# Design review: an antibody Fv against KhpA

The target is the bacterial RNA-binding protein KhpA.

Target sequence: MVTMEEELIAYIARALVDRPGEVTVTKSPGEGLEILQLRVASEDVGKVIGKHGRIARALRTLLSASAHASQTRYALEIID

Starting Fv, with each chain numbered sequentially: VH: DVQLQESGPGLVKPSQSLSLTCSVTGYSITSRGFWNWIRQFPGNKLEWMGYISFGGDLEYNPSLKNRVSITRDTSKNQFFLKLNSVTAEDTARYYCTRQRSAIMYWGQGTLVTVSA VL: DIVMTQSQKFMSTSVGDRVSITCKASQNVVYELAWYQQKPGQSPKLLIYSALVRHTGVPDRFTGSGSGTDFTLTINNMKSEDLADYFCQQRWDYPLTFGAGTKLELK

The predicted pose of the binder on its target:
């Protein structure tokens, strides 16, 4: 089952990368915190992290705002 | 497994440059990860100095101003720290690290003493 | 720069105790906080990432809690091998910054 937060992160990541077909978002279940694991092609990792980590921080901010509305706690990991 | 090993002179005179090498085995520094230098002062305070990314992008701690530079030699799978105009306040244990996602891998660290 | 404050530099404890080490960030870092353990002569070892998640191989007696600006590392049933320095570190913004550390000592 894919949540709105998974779809949001995947949608944005696909818009940022050169190989959108290699973007996946999976959820690692946990107690009190859900970890969204974003995977992209190796050459695209820099595009989802961004200079000074700015893109990654923006993704985490959006996720935090969405989690407030859904009352679920999310953290983002950008995986190779 | 990734292994990181720092090397370089353990003693540097004031006003000179500190130069260190991180030799990486088990993983290519151009594949993935952020390759950092972090130092630990007497009294245990840790300071992130900067990174060079797998793609060659650089980021430096502003507190070091223009004294720091990080470079790499991809053919030797090594990256380097140069810190200019050192003083006794730069005496520390210097670590090279690899950050990949939330996980940071640390070398053993090398002690550098700045003394006349 | 985000300042990470560990208000207790030393904590006295006994084997079997529950120990709580605190860390405060000068601004909201959401869950982007890690805890490290460091023993003399060794490099730091990751215990907890994303504020709450134990790294592979870390005993379940280590628990991370908190979010935003206030974070806690709790050691349940403290063991002698847990005597070490503990550091928090934020990854929300550059430069990456660390707390000054908390040393656990025997009473």
């Amino acid at each position: 089952m894919v949540t709105m937060e998974e779809e949001l992160i995947a949608y944005i990541a696909r818009a940022l990368v050169d190989r959108p077909g290699e973007v996946t978002v999976t959820k690692s279940p946990g107690e009190g915190l859900e970890i969204l694991q974003l995977r992209v092609a190796s050459e695209d990792v820099g595009k989802v992290i961004g200079k000074h980590g700015r893109i990654a921080r923006a993704l985490r901010t959006l996720l935090s705002a969405s989690a407030h509305a859904s009352q679920t706690r999310y953290a983002l990991e950008i995986i190779d | 497994d990734v292994q990181l090993q720092e090397s370089g002179p353990g003693l540097v005179k004031p006003s000179q440059s500190l130069s260190l090498t991180c030799s990486v085995t088990g993983y290519s520094i151009t594949s993935r990860g952020f390759w950092n230098w972090i130092r630990q002062f007497p009294g245990n305070k840790l300071e992130w100095m900067g990174y060079i990314s797998f793609g060659g992008d650089l980021e430096y701690n502003p507190s070091l101003k223009n004294r720091v530079s990080i470079t790499r030699d991809t053919s030797k799978n090594q990256f380097f720290l140069k810190l200019n105009s050192v003083t006794a306040e730069d005496t520390a244990r210097y670590y090279c690290t690899r950050q990949r996602s939330a996980i940071m891998y640390w070398g053993q660290g090398t002690l550098v003493t700045v003394s006349a | 720069d985000i300042v990470m404050t560990q208000s207790q530099k030393f904590m006295s404890t006994s084997v079997g105790d529950r120990v709580s080490i605190t860390c405060k960030a000068s601004q909201n870092v959401v869950y982007e906080l890690a805890w490290y353990q460091q023993k003399p002569g060794q490099s730091p070892k990751l215990l907890i990432y994303s504020a709450l998640v134990r790294h592979t191989g870390v005993p379940d007696r280590f628990t991370g809690s908190g979010s935003g600006t206030d974070f806690t590392l709790t050691i349940n049933n403290m063991k002698s091998e847990d005597l070490a320095d503990y550091f928090c570190q934020q990854r929300w913004d550059y430069p990456l910054t660390f707390g000054a550390g908390t040393k656990l000592e025997l009473k």

All structures here are modeled, so every effect on binding is a prediction rather than a measurement.

## The H52 loop and the target's C-terminal end

The first design adds heavy-chain Y27N and E59I and light-chain Y94K to the starting Fv, and predicted binding is much weaker. Originally, heavy-chain E59 hydrogen-bonds to target H52, light-chain Y94 rests against the same histidine, and heavy-chain Y27 grazes target D80. Losing both a polar and an aromatic partner for H52 may be costly, but the variant cannot be placed reliably, so its contacts are unknown. The starting Fv remains the working design.

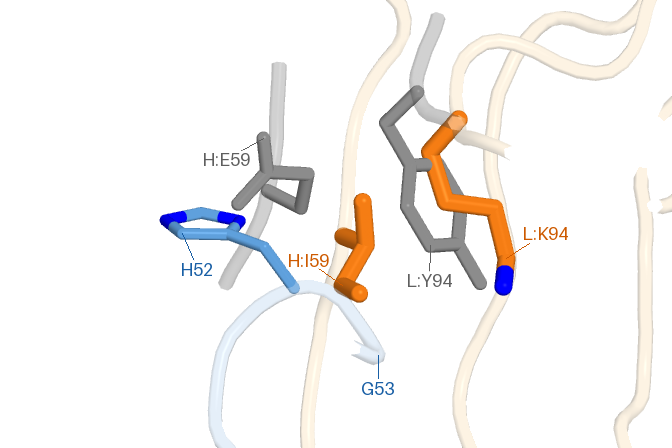
Heavy-chain E59I and light-chain Y94K beside target H52 and G53, with old side chains gray, new ones orange and target residues blue. In every panel, a dashed line is a polar contact in that particular model; the text counts only contacts that most of the models share.

Heavy-chain S101F with light-chain Y31L, S50D and L52V ranks far worse. Heavy-chain S101 normally hydrogen-bonds to the backbone of target I78, while light-chain Y31 and L52 cover target L33, with S50 at the margin. No dependable binding mode emerges, though phenylalanine may be too bulky so near the target backbone.

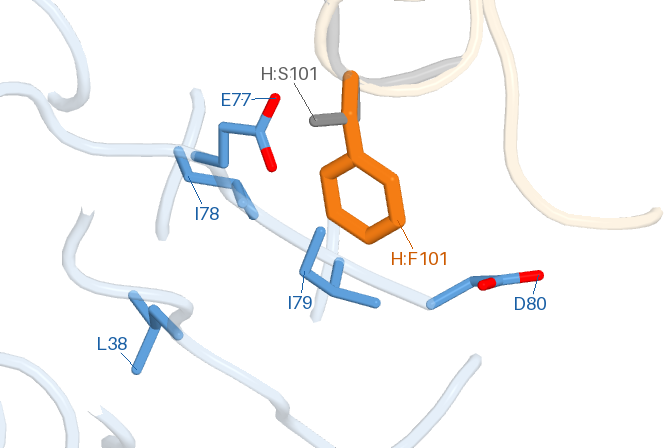
Heavy-chain S101F, overlaid on the working design's pose, near target E77 through D80.

Combining heavy-chain R32K, D57G and Q99R with light-chain W92F is predicted to impair binding severely. Heavy-chain R32 hydrogen-bonds to the target backbone at V40, I79 and D80, a network that lysine's single amino group would struggle to reproduce. Light-chain W92 lies against target R57 and R60, and the other two positions have no stable contact. The new interface is unresolved, and no single substitution can be blamed.

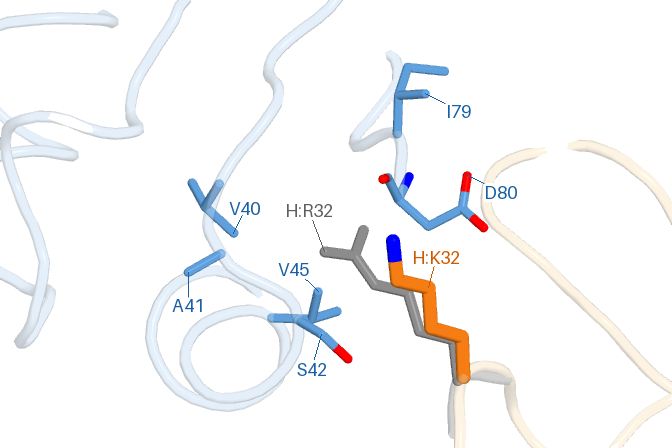
Heavy-chain R32K, superimposed on the working design's pose, with target V40, I79 and D80.

## The L33 strand face and the D80 region

Light-chain S50D, L52R and Y94N together are computed to be highly unfavorable. The first two put charges where serine and leucine border hydrophobic target L33, and the third removes a ring from target H52. Poorer nonpolar packing is plausible, although the variant's placement is uncertain.

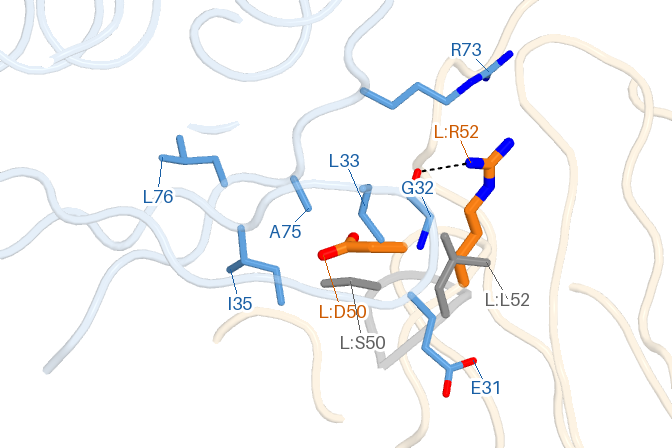
Light-chain L52R and S50D near target L33, I35 and A75.

With heavy-chain R32H, Y51P and E59D, the Fv ranks far worse. Histidine and aspartate are shorter than the residues they replace and may fall short of the target backbone and H52, respectively. Heavy-chain Y51 only brushes target H52, but proline could distort the antibody's backbone. There is no trustworthy structure to separate these possibilities.

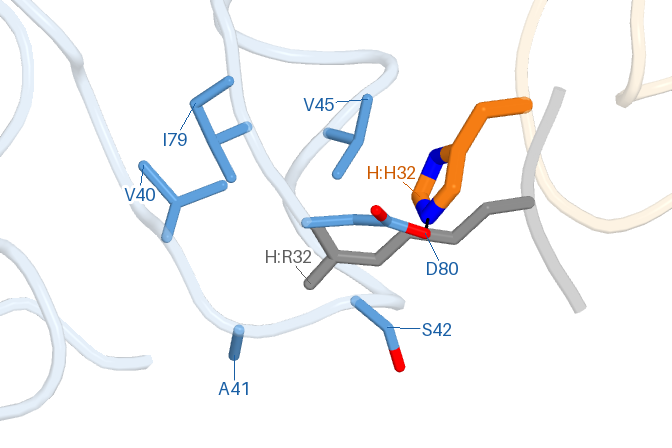
Heavy-chain R32H among target V40, S42, I79 and D80.

Heavy-chain S31L and R100N plus light-chain Y31E give weaker predicted binding. The design gives up the salt bridge from heavy-chain R100 to target D80, along with the light-chain tyrosine that contacts target L33 and hydrogen-bonds to R73. Heavy-chain S31 only skims target S42. Glutamate could in principle pair with R73, but the model is too uncertain to show this.

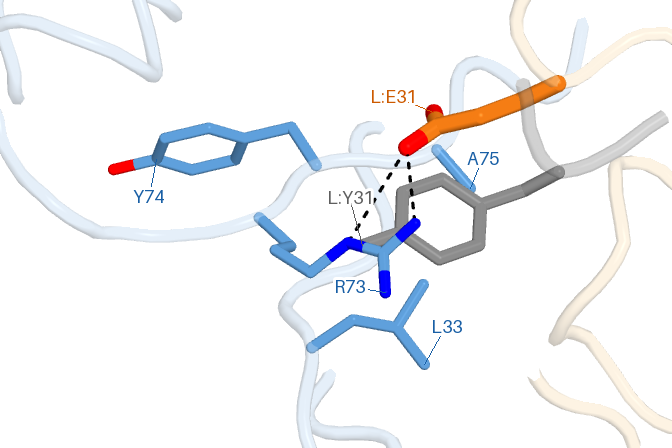
Light-chain Y31E beside target L33 and R73.

The next design, heavy-chain F54W and S101I with light-chain S50L, is predicted to impair binding greatly. All three side chains grow, at sites where heavy-chain F54 meets target V45, heavy-chain S101 bonds to the target's I78 backbone, and light-chain S50 approaches the strand face. Crowding or the lost serine hydroxyl at heavy-chain 101 could be responsible, but the new contacts cannot be assigned.

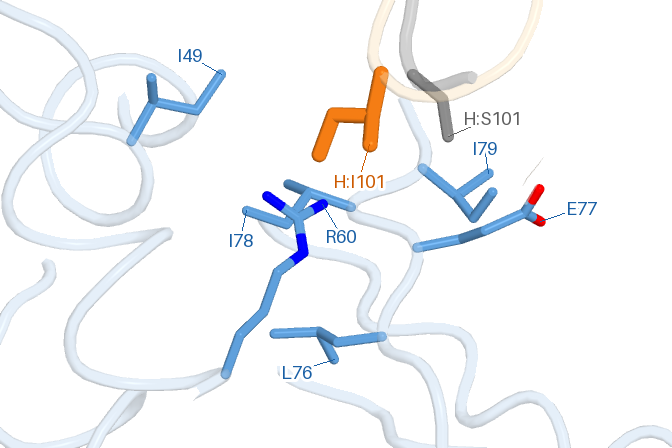
Heavy-chain S101I, placed on the working design's pose, near target I49, E77 and I78.

Heavy-chain R32K, F34I and A102R with light-chain Y31F rank much worse. Beforehand, heavy-chain F34 sits against target I49 and heavy-chain A102 lightly touches target E77. The other two substitutions look conservative, yet they remove the guanidinium that bonds to the target backbone and the hydroxyl suited to bonding with target R73. Those losses may matter, though no reliable complex confirms it.

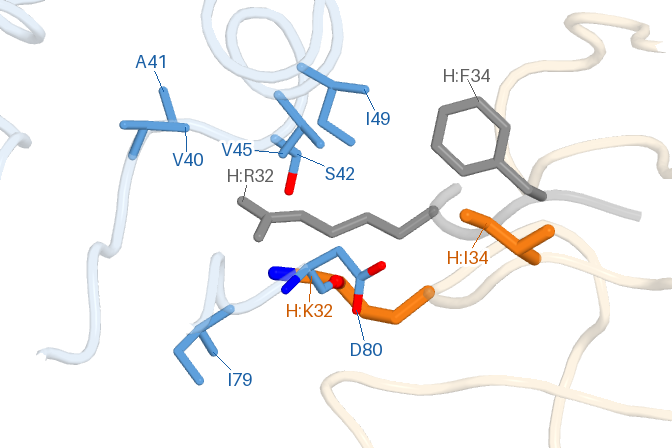
Heavy-chain R32K and F34I with target V40, V45, I49 and D80.

## The R57–R60 helix and the V45–I49 patch

Light-chain Y31H, E32S, Y49R and D93L make predicted binding far weaker. Light-chain E32 and D93 form salt bridges with target R60 and R57, respectively, while light-chain Y31 meets target L33 and R73 and framework Y49 grazes target E77. Removing two acids and adding an arginine probably suits the basic helix poorly. The resulting arrangement is undetermined.

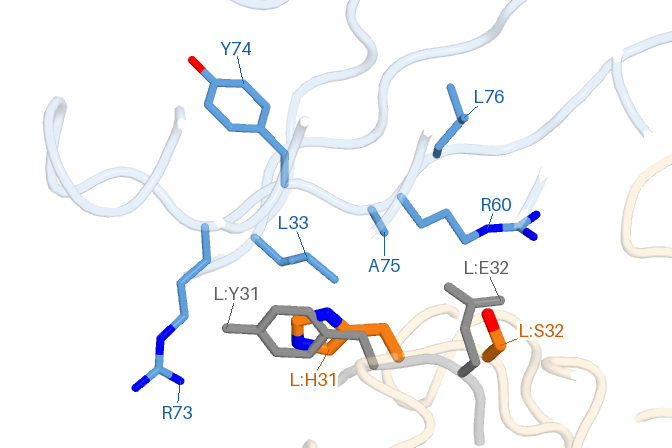
Light-chain Y31H and E32S near target L33, R60 and R73.

Heavy-chain M104F with light-chain E32Q and W92M is predicted to improve binding greatly. Light-chain Q32 stays against target R60 without the salt bridge, and light-chain M92 keeps tryptophan's contact with R60 but not with R57. Heavy-chain 104 has no steady contact before or after.

Elsewhere, light-chain R91 no longer sits close to the like-charged target R60. Heavy-chain F34 gains contact with target V45, heavy-chain S101 makes a backbone hydrogen bond to target D80, and light-chain V30 reaches target S64. Reduced repulsion and better overall seating may outweigh the lost salt bridge, though the individual contributions are unknown. All three substitutions enter the working design.

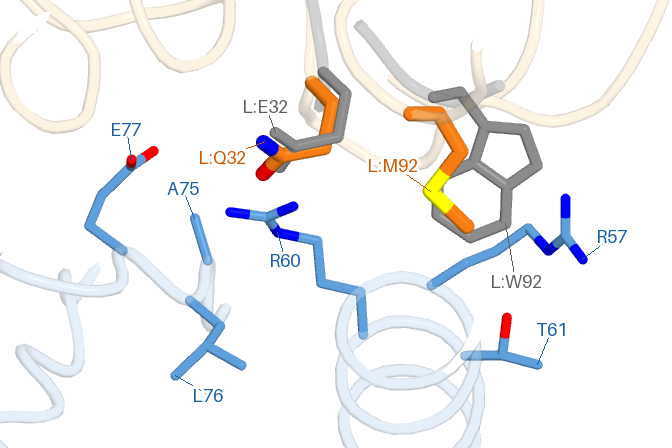
Light-chain W92M and E32Q beside target R57, R60 and T61.

On this background, heavy-chain F34L and Y51K with light-chain Y31D are computed to be strongly unfavorable. Three rings disappear: heavy-chain F34 against target V45, I49 and D80, heavy-chain Y51 at the edge of I49, and light-chain Y31 against target L33 and R73. Smaller or charged replacements probably cover these surfaces less well, but the variant has no convincing placement.

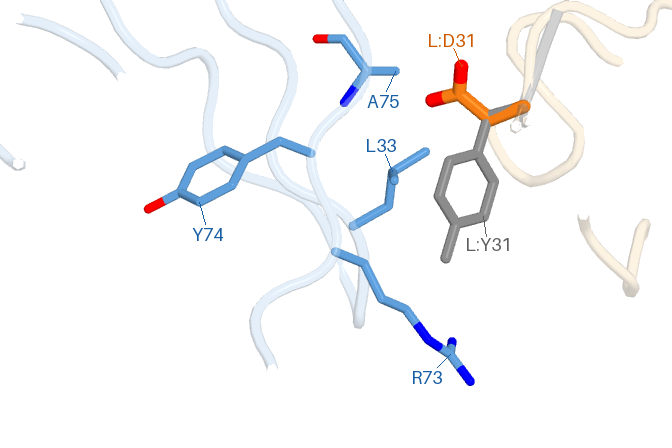
Light-chain Y31D, overlaid on the working design's pose, with target L33 and R73.

Heavy-chain F34Y with light-chain V30L, M92F and L96M ranks better than the working design. Heavy-chain Y34 preserves the contacts with target V45, I49 and D80. In the light chain, the longer L30 reaches target R60 as well as S64, F92 contacts target R57 instead of R60, and position 96 still has no stable partner. Broader coverage of the helix may help. Light-chain F92 also appears in the third design, so that result need not reflect the phenylalanine itself. All four substitutions are carried forward.

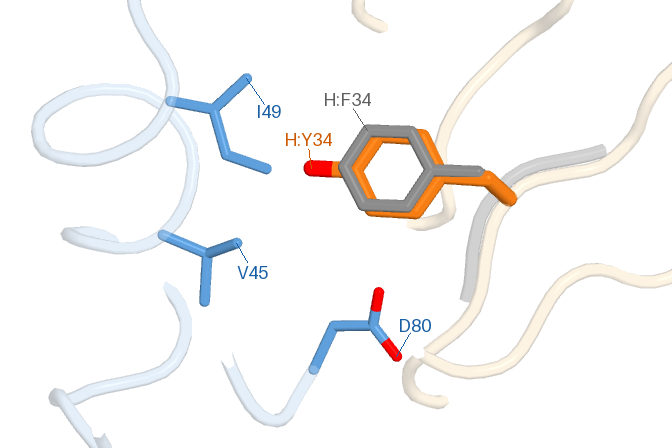
Heavy-chain F34Y with target V45, I49 and D80.

## The E77 strand and the S42–D80 region

Adding heavy-chain D57R and light-chain Y49F and S50R leaves predicted binding much weaker. The original residues make only glancing contacts: heavy-chain D57 with target G46, light-chain Y49 with target E77, and light-chain S50 with target L33, I35 and E77. These do not explain so large a loss, and the new interface is unresolved.

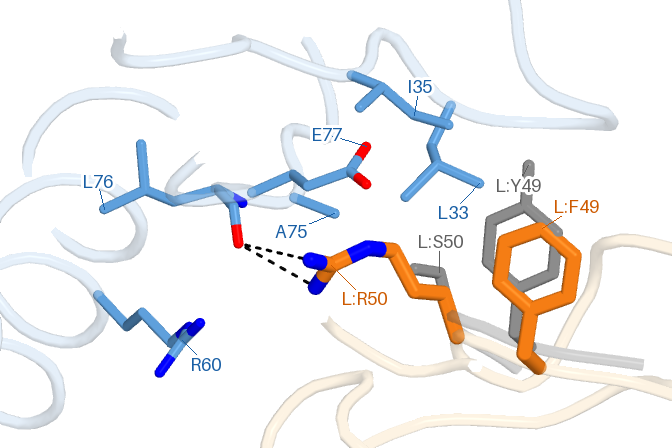
Light-chain S50R and Y49F near target L33, I35 and E77.

Heavy-chain Y34F and S101G with light-chain Q32E rank far worse. Heavy-chain F34 keeps target V45 and I49 but loses D80, and heavy-chain G101 lacks the backbone hydrogen bond to D80. Heavy-chain R32 gives up its bonds to target V40 and S42 and forms a salt bridge with D80, while light-chain E32 recovers its bridge to target R60. The added charge pairs apparently do not make up for the disrupted hydrogen bonds.

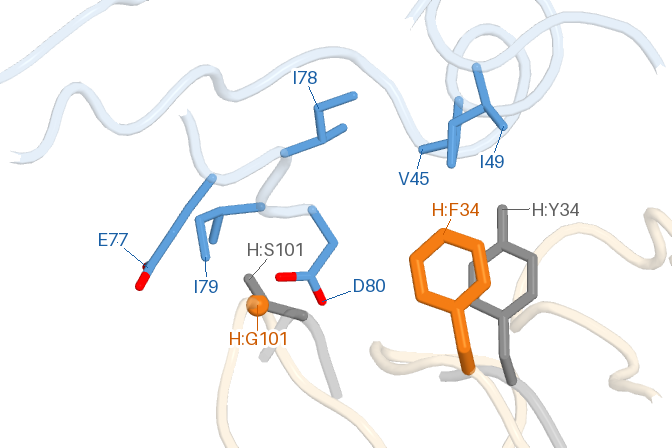
Heavy-chain Y34F and S101G among target V45, I49, I78 and D80.

Heavy-chain R32E and E59L with light-chain S50P are predicted to impair binding. Heavy-chain E32 loses arginine's hydrogen bonds and brings a negative charge next to target D80. Heavy-chain L59 still touches target H52 but no longer hydrogen-bonds to it. Light-chain P50 gains packing against target I35 and A75, and light-chain Y49 bonds to target E77, seemingly too little to compensate.

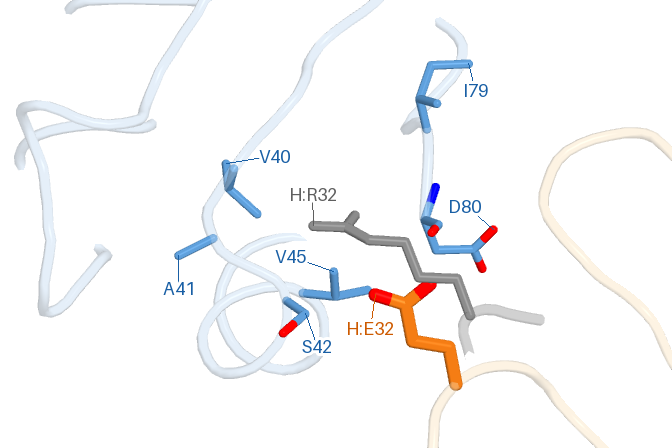
Heavy-chain R32E near target V40, S42, I79 and D80.

Heavy-chain Y34F with light-chain S50G and L52I is computed to be very unfavorable. Light-chain I52 retains target L33 and adds G32, while light-chain G50 only brushes L33. Heavy-chain F34 again loses target D80, as does the backbone bond from heavy-chain S101. Heavy-chain R32 leaves target S42 and approaches the like-charged target R39. Both designs containing Y34F disturb this region, which suggests that the tyrosine helps organize it, although neither isolates the substitution.

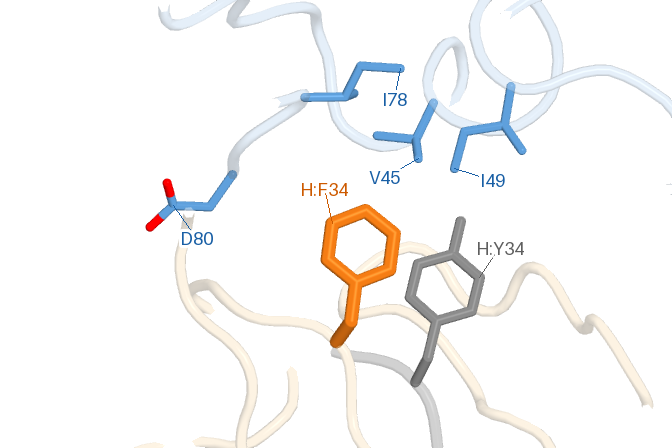
Heavy-chain Y34F beside target V45, I49, I78 and D80.

## The whole interface

The best design is the twelfth, carrying heavy-chain F34Y and M104F and light-chain V30L, E32Q, W92F and L96M relative to the start. Its predicted binding is far stronger than that of the starting Fv, and its interface is modeled with moderate confidence.

Final Fv: VH: DVQLQESGPGLVKPSQSLSLTCSVTGYSITSRGYWNWIRQFPGNKLEWMGYISFGGDLEYNPSLKNRVSITRDTSKNQFFLKLNSVTAEDTARYYCTRQRSAIFYWGQGTLVTVSA VL: DIVMTQSQKFMSTSVGDRVSITCKASQNVLYQLAWYQQKPGQSPKLLIYSALVRHTGVPDRFTGSGSGTDFTLTINNMKSEDLADYFCQQRFDYPMTFGAGTKLELK

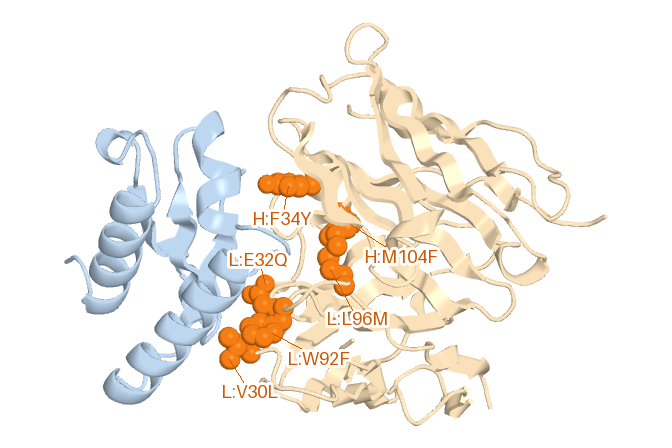
The final complex, with KhpA pale blue, the Fv pale orange and side chains that differ from the start as orange spheres.

On the heavy chain, the predictions favor arginine at 32 to hydrogen-bond with target S42 and the V40 and I79 backbone, and a small serine at 101 beside target D80. They also favor tyrosine at 34 and phenylalanine at 54 over the target's V45–I49 patch. Target H52 is best served by hydrogen bonds from heavy-chain E59 and the ring of light-chain Y94.

On the light chain, the favored match for the target's basic helix is mostly uncharged: L30 and Q32 at target R60, and F92 at target R57, where D93 supplies a salt bridge. Aromatic Y31 and aliphatic L52 cover target L33.

Designs rank worse when they replace heavy-chain R32 or E59, enlarge heavy-chain 101, remove the ring or hydroxyl at heavy-chain 34, or put charges at light-chain 31, 50 or 52. Since every design changes several residues, these preferences are inferred from combinations. Overall, the predictions favor preserving the hydrogen-bond network and nonpolar packing over adding salt bridges.